Shaping a nanobody against a bacterial DUF4351 domain

A lysine stands out beside a patch of leucines on the helical surface of the target, a bacterial DUF4351 domain-containing protein. The binder is a nanobody, with three loops (CDR1, CDR2 and CDR3) on a supporting framework. All structures and outcomes here are computed, and each verdict on binding reflects a structure prediction model's assessment of the interface, with nothing measured.

Target sequence: MELEEMLGRKRQEEGRVQGRQEGRVELLTKLLRLKFGALDAETERRVQGADEVELDRWAERVLTAERLADVFA

Starting nanobody: QVQLQESGGGLVQAGGSLRLSCAASGTDFSDDVFGWYRQAPGKEREFVATIDEVDNTLYADSVKGRFTISRDNAKNTVYLQMNSLKPEDTAVYYCAVLSEETPEGAYWGQGTQVTVSS

This is the structural model for those sequences.
């Protein structure tokens, strides 16, 4: 496998990982809006910056949380 | 009137597979966010998986890599494919459509029992 082909495959994989993360962020944002209504900009930025572990943890909490802050605690 | 009917539960040996189905009516299925939740006796209902209208998904950490949520808009049906089942997966499984119109945040089906024997 030539170097140029290897670099092209790496760029493709990086794009797939970023796309899945962006979709997961969009879904968590929808869950939060459905339960808590409109989100302020700080909350949207926090979700946008979340890593995979944070997204999973927050998704598990959304239905049981009484307040928005409890999702992030 | 929102109605959700789960099916596909049953008794299965550890390591086995099941596919749950959730038939939905009274909703705008193609625009809705659906999920699967489960409840074991004496425990709180817990999140399993959720899917939105463009097939973004989220999973509980305990089921990642083993369970897959999917949807078929032509059949107004949501699925949960459960592979590599463990006794700790034993629970009543509930389909939900997420809604801010209820205090619980969702409309729920009646549930289907999944029992995984060792």
């Amino acid at each position: 496998m030539e170097l140029e082909e290897m670099l092209g495959r790496k760029r493709q994989e990086e794009g797939r990982v970023q796309g899945r993360q962006e979709g997961r962020v969009e879904l968590l944002t929808k869950l939060l809006r459905l339960k808590f209504g409109a989100l302020d900009a700080e909350t949207e930025r926090r979700v946008q910056g979340a890593d995979e572990v944070e997204l999973d943890r927050w998704a598990e909490r959304v239905l049981t949380a009484e307040r928005l802050a409890d999702v992030f605690a | 009137q929102v109605q959700l009917q789960e099916s596909g539960g049953g008794l299965v040996q550890a390591g086995g597979s099941l596919r749950l189905s959730c038939a939905a009516s009274g909703t705008d299925f193609s625009d809705d966010v659906f999920g699967w939740y489960r409840q074991a006796p004496g425990k709180e209902r817990e999140f399993v998986a959720t899917i939105d209208e463009v097939d973004n998904t989220l999973y509980a950490d305990s089921v990642k890599g083993r369970f897959t949520i999917s949807r078929d808009n032509a059949k107004n049906t949501v699925y949960l494919q459960m592979n590599s089942l463990k006794p700790e997966d034993t629970a009543v499984y509930y389909c939900a459509v997420l809604s801010e119109e209820t205090p619980e945040g969702a409309y729920w089906g009646q549930g289907t029992q999944v029992t995984v024997s060792s």

Residues are numbered sequentially along each chain, without an antibody numbering scheme. Every edit is in the nanobody, and each mutant is compared with the parent sequence, meaning the best design so far.

What does Y59→R do? Y59, in CDR2, only grazes target D56.

Result: Predicted binding is essentially unchanged, and the parent sequence stays. Arginine could in principle pair with an aspartate, but it remains as marginal to target D56 as the tyrosine was.

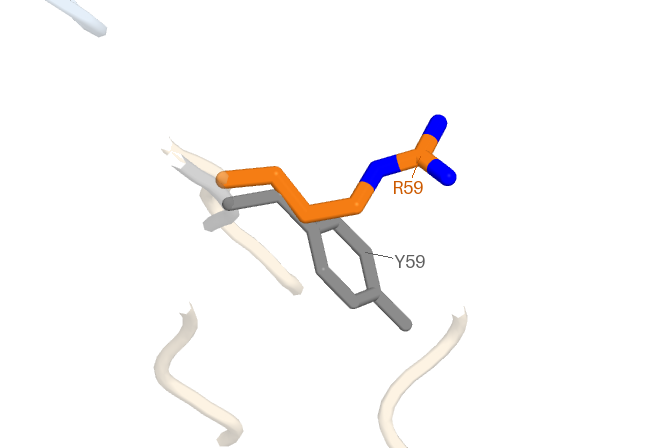
Y59→R, with no target residue near enough to draw; close-ups show old side chains in gray, new ones in orange and target residues in blue. The close-ups each come from a single predicted structure, whose polar contacts are dashed; the description keeps to bonds found in a majority of the models.

How does E53→R/N56→R fare? Both positions are in CDR2. E53 forms a salt bridge with target K30, while N56 rests against target G23 and L27 and hydrogen bonds to the G23 backbone.

Result: The predicted loss is large, and no reliable binding arrangement emerges. R53 would face the lysine with a like charge, and R56 may be too bulky for the close approach to the helix. Either could be responsible.

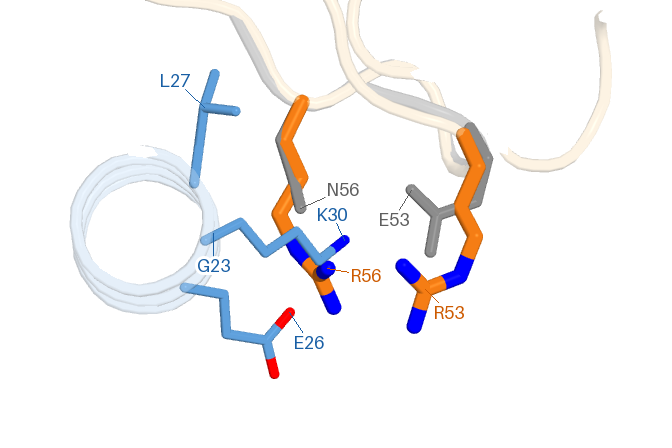
E53→R/N56→R laid onto the parent's pose, with target G23, E26, L27 and K30.

What happens with L58→A/L98→G? L58 in CDR2 nestles among target R24, L27, L28 and A59, and L98 in CDR3 lies against target L31 and L34.

Result: Predicted binding is sharply reduced, leaving the nanobody's placement uncertain. Both edits remove nonpolar bulk, probably uncovering the target's leucines, though their separate costs are unknown.

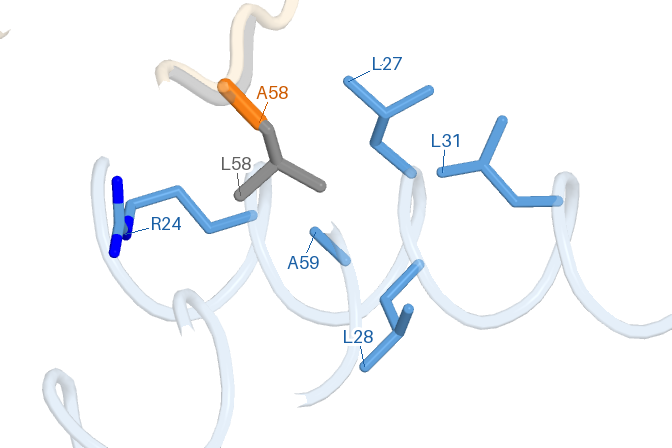
L58→A laid onto the parent's pose, with target R24, L27, L28, L31 and A59.

What is the effect of E53→D? This shortens the CDR2 acid that pairs with target K30.

Result: There is no clear predicted change, so the edit is not kept. D53 preserves the salt bridge, while nanobody V33 picks up target L31 and nanobody L98 reaches target L63. The flexible lysine seems able to meet an acid of either length.

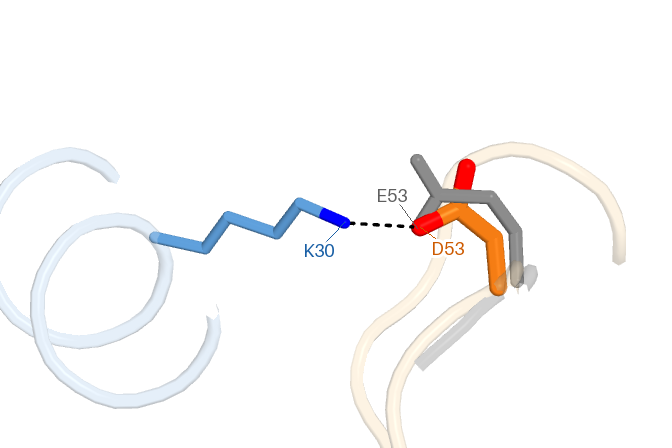
E53→D beside target K30.

What follows from V33→D/L98→M? V33 in CDR1 touches target L34, and L98 in CDR3 covers target L31 and L34.

Result: This is a large predicted loss, with no dependable model of the complex. Methionine stays nonpolar, whereas aspartate brings a charge up to the leucine patch. That makes D33 the likelier culprit, but it is not tested alone.

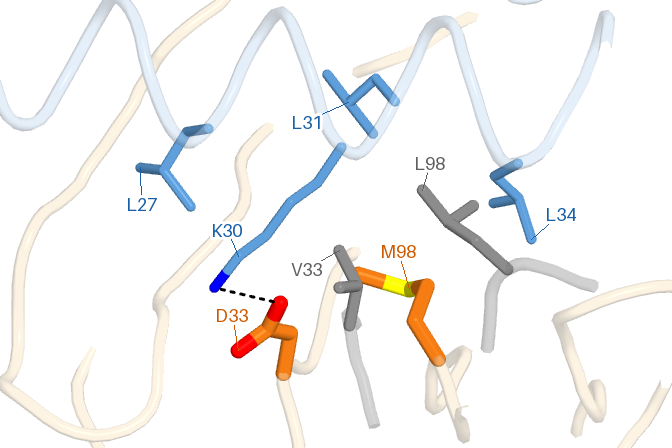
V33→D/L98→M near target L27, K30, L31 and L34.

How does the interface respond to T50→S/L58→I? In CDR2, T50 leans on target L27, and L58 meets target R24, L27, L28 and A59.

Result: Predicted binding is reduced. S50 only brushes target L27 and L31, and I58 exchanges target L28 for D56. Nanobody V33 gains target L27 and L31, F47 loses target A59, and N56 moves its hydrogen bond from target G23 to E26. Losing the threonine methyl may loosen the fit, although this pair cannot assign blame.

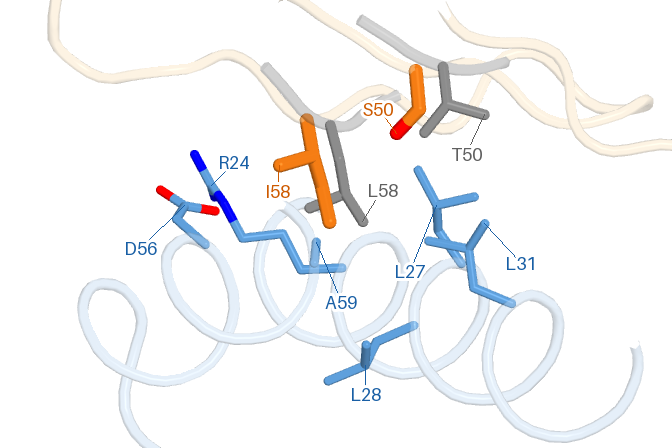
T50→S/L58→I with target R24, L27, L28, L31, D56 and A59.

What does E53→D/T57→S do? E53 pairs with target K30, and T57, also in CDR2, skims target R24 and L27.

Result: Predicted binding holds about level, and neither edit is kept. D53 retains the salt bridge and S57 stays peripheral. Nanobody D52 loses its bridge to target K30, but the backbone of nanobody D31 hydrogen bonds to that lysine, and V33 adds target L27 and L31. These shifts may offset one another.

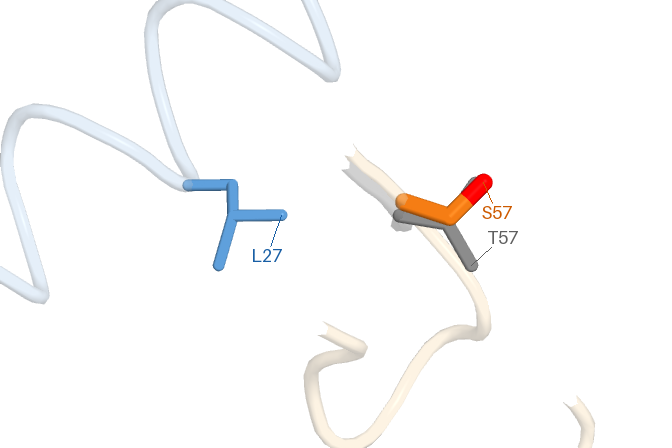
T57→S beside target L27.

What comes of N56→R/L58→R? In CDR2, N56 sits against target G23 and L27, and L58 occupies the space among target R24, L27, L28 and A59.

Result: A large predicted loss follows, and the model cannot place the nanobody with confidence. R58 would carry a positive charge into a mostly nonpolar spot beside target R24. R56 may add crowding, but it has appeared only alongside other edits.

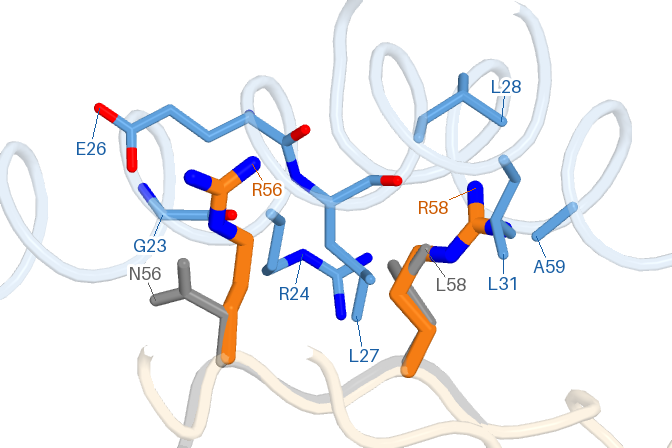
N56→R/L58→R laid onto the parent's pose, with target G23, R24, E26, L27, L28, L31 and A59.

How does T50→S/S99→D compare? T50 in CDR2 contacts target L27, while S99 in CDR3 scarcely reaches target L34.

Result: The mutant shows a predicted loss. S50 again makes only glancing contact with target L27 and L31, and D99 stays at the fringe of target L34. Both mutants carrying S50 lose ground, which suggests that the threonine methyl is useful.

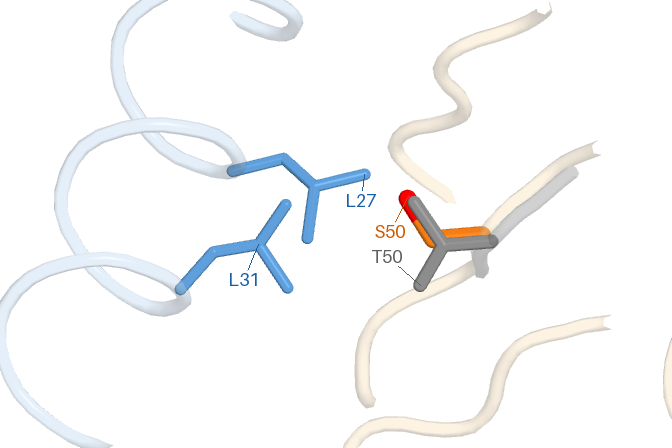
T50→S near target L27 and L31.

What happens with L58→Y? The CDR2 leucine is surrounded by target R24, L27, L28 and A59.

Result: Predicted binding is greatly reduced, and no trustworthy pose is found. This single edit shows that the position is selective. A rigid ring tipped with a hydroxyl is probably too large for the space.

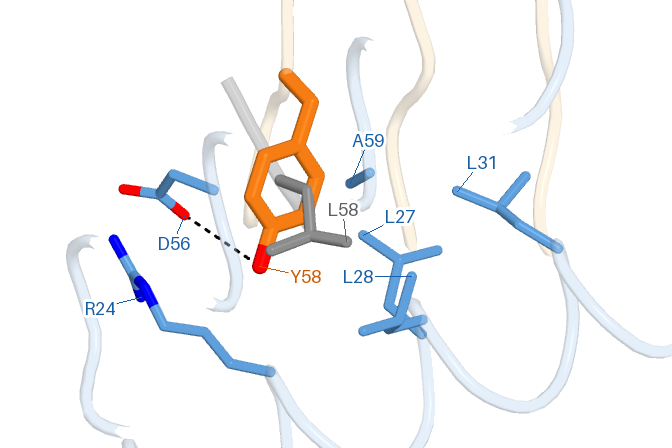
L58→Y among target R24, L27, L28, L31, D56 and A59.

What does S99→D do alone? The CDR3 serine lies just within reach of target L34.

Result: Predicted binding is about the same, so the parent sequence stays. D99 makes no consistent contact with the target. Its neutrality points to T50→S as the likely cause of the loss when the two are combined.

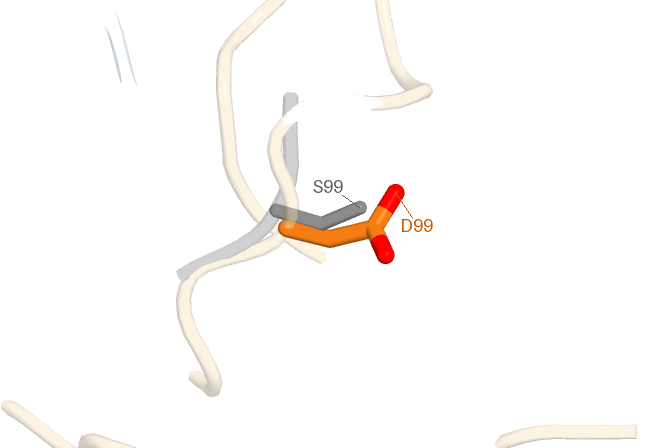
S99→D, with no target residue near enough to draw.

What is the effect of L98→F? This CDR3 leucine rests on target L31 and L34.

Result: Predicted binding is improved, and the mutant becomes the parent sequence. F98 settles against target L31, and nanobody V33 adds target L27 and L31. At target K30, a hydrogen bond from the nanobody's D31 backbone replaces the D52 salt bridge. The ring may cover the leucine patch better, since similar neighbouring shifts bring no gain with E53→D/T57→S.

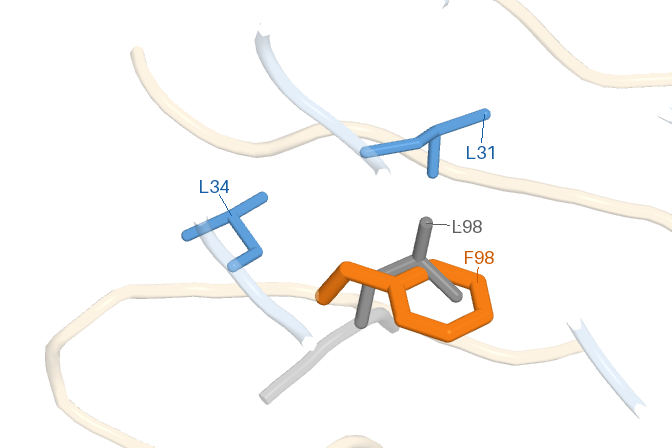
L98→F with target L31 and L34.

What follows from L58→I/S99→T? L58 in CDR2 contacts target R24, L27, L28 and A59, and S99 in CDR3 grazes target L34.

Result: This is a predicted gain, and both edits join F98 in the parent sequence. I58 meets target R24, L27, D56 and A59, T99 remains marginal, and nanobody A60 loses target E60. The contacts do not explain the gain, and neither edit is isolated. Isoleucine can evidently be accommodated, casting further suspicion on S50 in the earlier pairing.

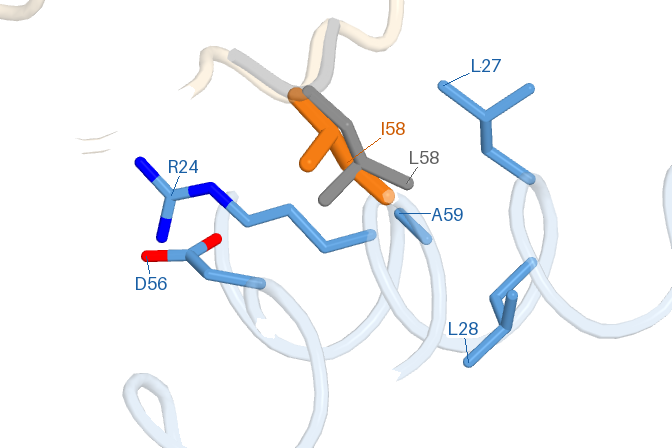
L58→I with target R24, L27, L28, D56 and A59.

How does Y59→L/F98→M fare? Y59 in CDR2 brushes target D56, and in the current parent F98 of CDR3 touches target L31 and L34.

Result: Little changes in predicted binding, and neither edit is carried forward. L59 has no lasting target contact, while M98 spreads across target L31, L34, K35 and L63. Nanobody A106 gains target L63, but V33, R45 and F47 lose contacts, and K64 approaches the like charge of target R24. Methionine seems acceptable here, supporting the suspicion that D33 drives the V33→D/L98→M loss.

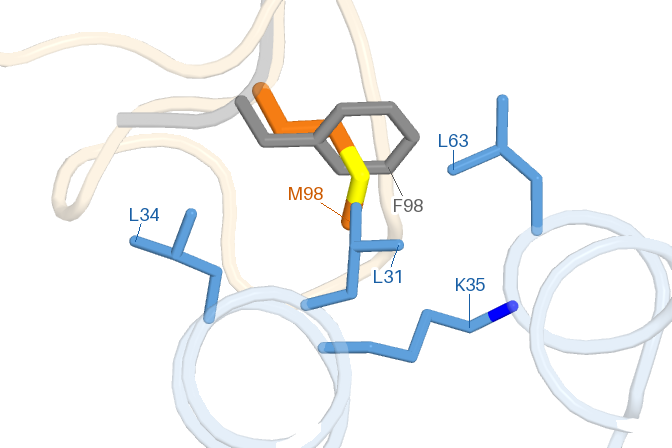
F98→M with target L31, L34, K35 and L63.

What does D52→F/Y59→R do? In CDR2, D52 lies against target L27, and Y59 is at the edge of target D56.

Result: Predicted binding drops steeply. F52 contacts target E26, L27 and K30, while R59 skims target E60. Nanobody E53 loses its bridge to target K30 and ends up near the negative target E26. Nanobody V33 and F47 also lose contacts, and K64 nears target R24. Since Y59→R is neutral in the starting design, the likelier cause is the ring disturbing the charge pairing.

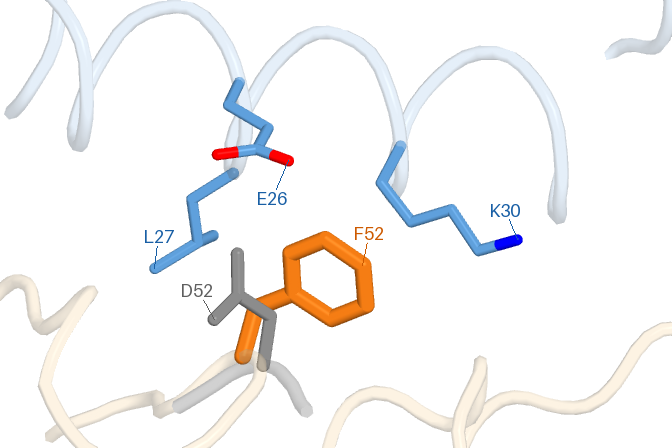
D52→F with target E26, L27 and K30.

What happens with D52→F/E100→G? D52 in CDR2 touches target L27, and E100 in CDR3 lies against target L34.

Result: The predicted loss is large, with no convincing arrangement of the complex. Both mutants carrying F52 fare badly, suggesting that a bulky ring is a poor substitute for the small acid. Glycine could also contribute by removing a contact and loosening CDR3.

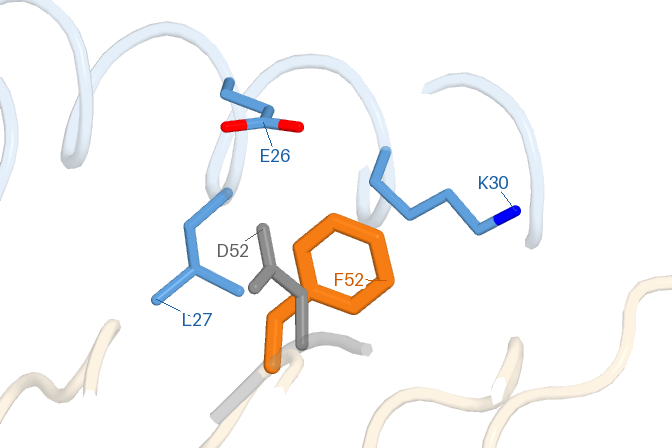
D52→F shown beside target E26, L27 and K30.

How does F98→L compare? It returns CDR3 position 98 to leucine, replacing the ring that touches target L31 and L34.

Result: Predicted binding is effectively unchanged, and F98 stays. L98 reaches target L31, L34 and L63. Nanobody N56 gains a hydrogen bond to target E26, while V33, R45 and F47 lose contacts. The earlier advantage of phenylalanine is not evident with I58 and T99 present, so it may depend on the surrounding sequence.

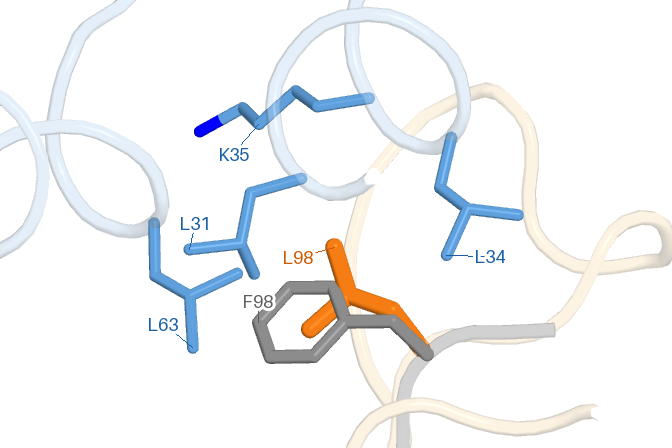
F98→L with target L31, L34, K35 and L63.

What comes of T99→F/G105→F? Both are in CDR3, where T99 grazes target L34 and G105 makes no regular contact with the target.

Result: Predicted binding is improved, and both edits are kept. F99 remains peripheral, whereas F105 lies against target L34, K35, V62 and L63. Nanobody E101 forms a backbone-to-backbone hydrogen bond with target L34, I58 gains target L28, and D52 regains its bridge to target K30. Nanobody D31 lets go of that lysine, and V33 loses target L27. F105 plausibly helps by covering more nonpolar surface, but the gain belongs to the pair.

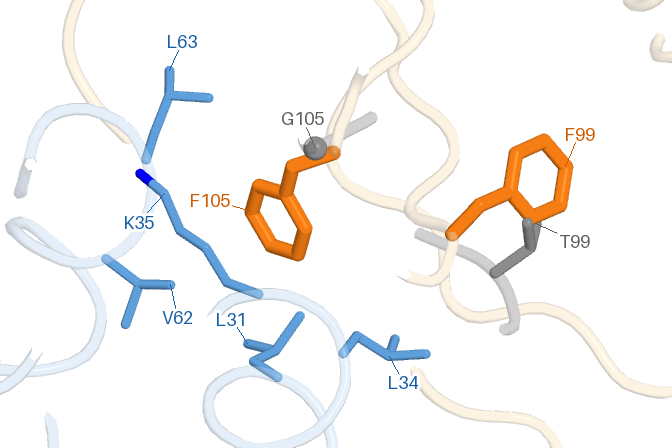
T99→F/G105→F with target L31, L34, K35, V62 and L63.

This mutant is the best design overall. It differs from the start by L58→I/L98→F/S99→F/G105→F, with a confidently modelled interface and a large predicted gain in binding.

Final nanobody: QVQLQESGGGLVQAGGSLRLSCAASGTDFSDDVFGWYRQAPGKEREFVATIDEVDNTIYADSVKGRFTISRDNAKNTVYLQMNSLKPEDTAVYYCAVFFEETPEFAYWGQGTQVTVSS

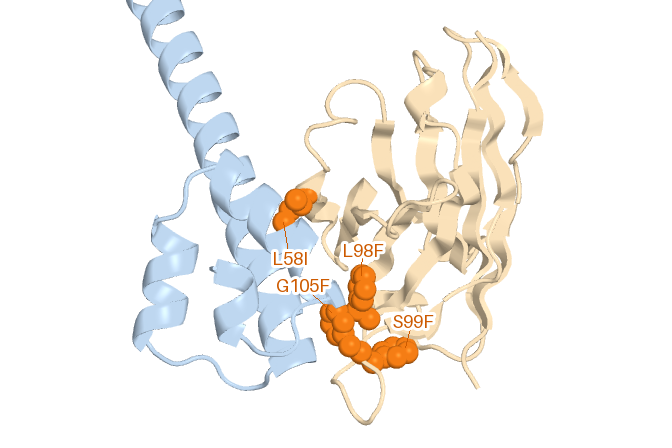
The whole final complex, with the target in pale blue, the nanobody in pale orange and side chains that differ from the start as orange spheres.

For this target, the predictions favor nonpolar cover over the leucine patch, with acids at its charged edge. Nanobody position 58 suits leucine or isoleucine against target R24, L27 and A59, and threonine is preferred to serine at nanobody position 50, beside target L27. Position 98 takes a sizeable nonpolar side chain over target L31, with phenylalanine, leucine and methionine comparable in the later background. The best design extends this cover to target L34, V62 and L63 through F105, together with the peripheral F99. Its framework Y37 and W108 also meet target L63, and F47 meets target A59 and E60.

At the edge, the predictions favor keeping nanobody D52 and an acid at position 53 facing target K30. The best design also retains nanobody N56 near target G23 and E26, and K64 paired with target E52 and D56. Nanobody positions 57, 59 and 99 appear more forgiving. The clearest edit to avoid is tyrosine at nanobody position 58. On the weaker evidence of paired edits, the predictions also disfavor a ring at 52, an acid at 33, arginine at 53, 56 or 58, and stripping the side chains at 58 and 98 down to alanine and glycine.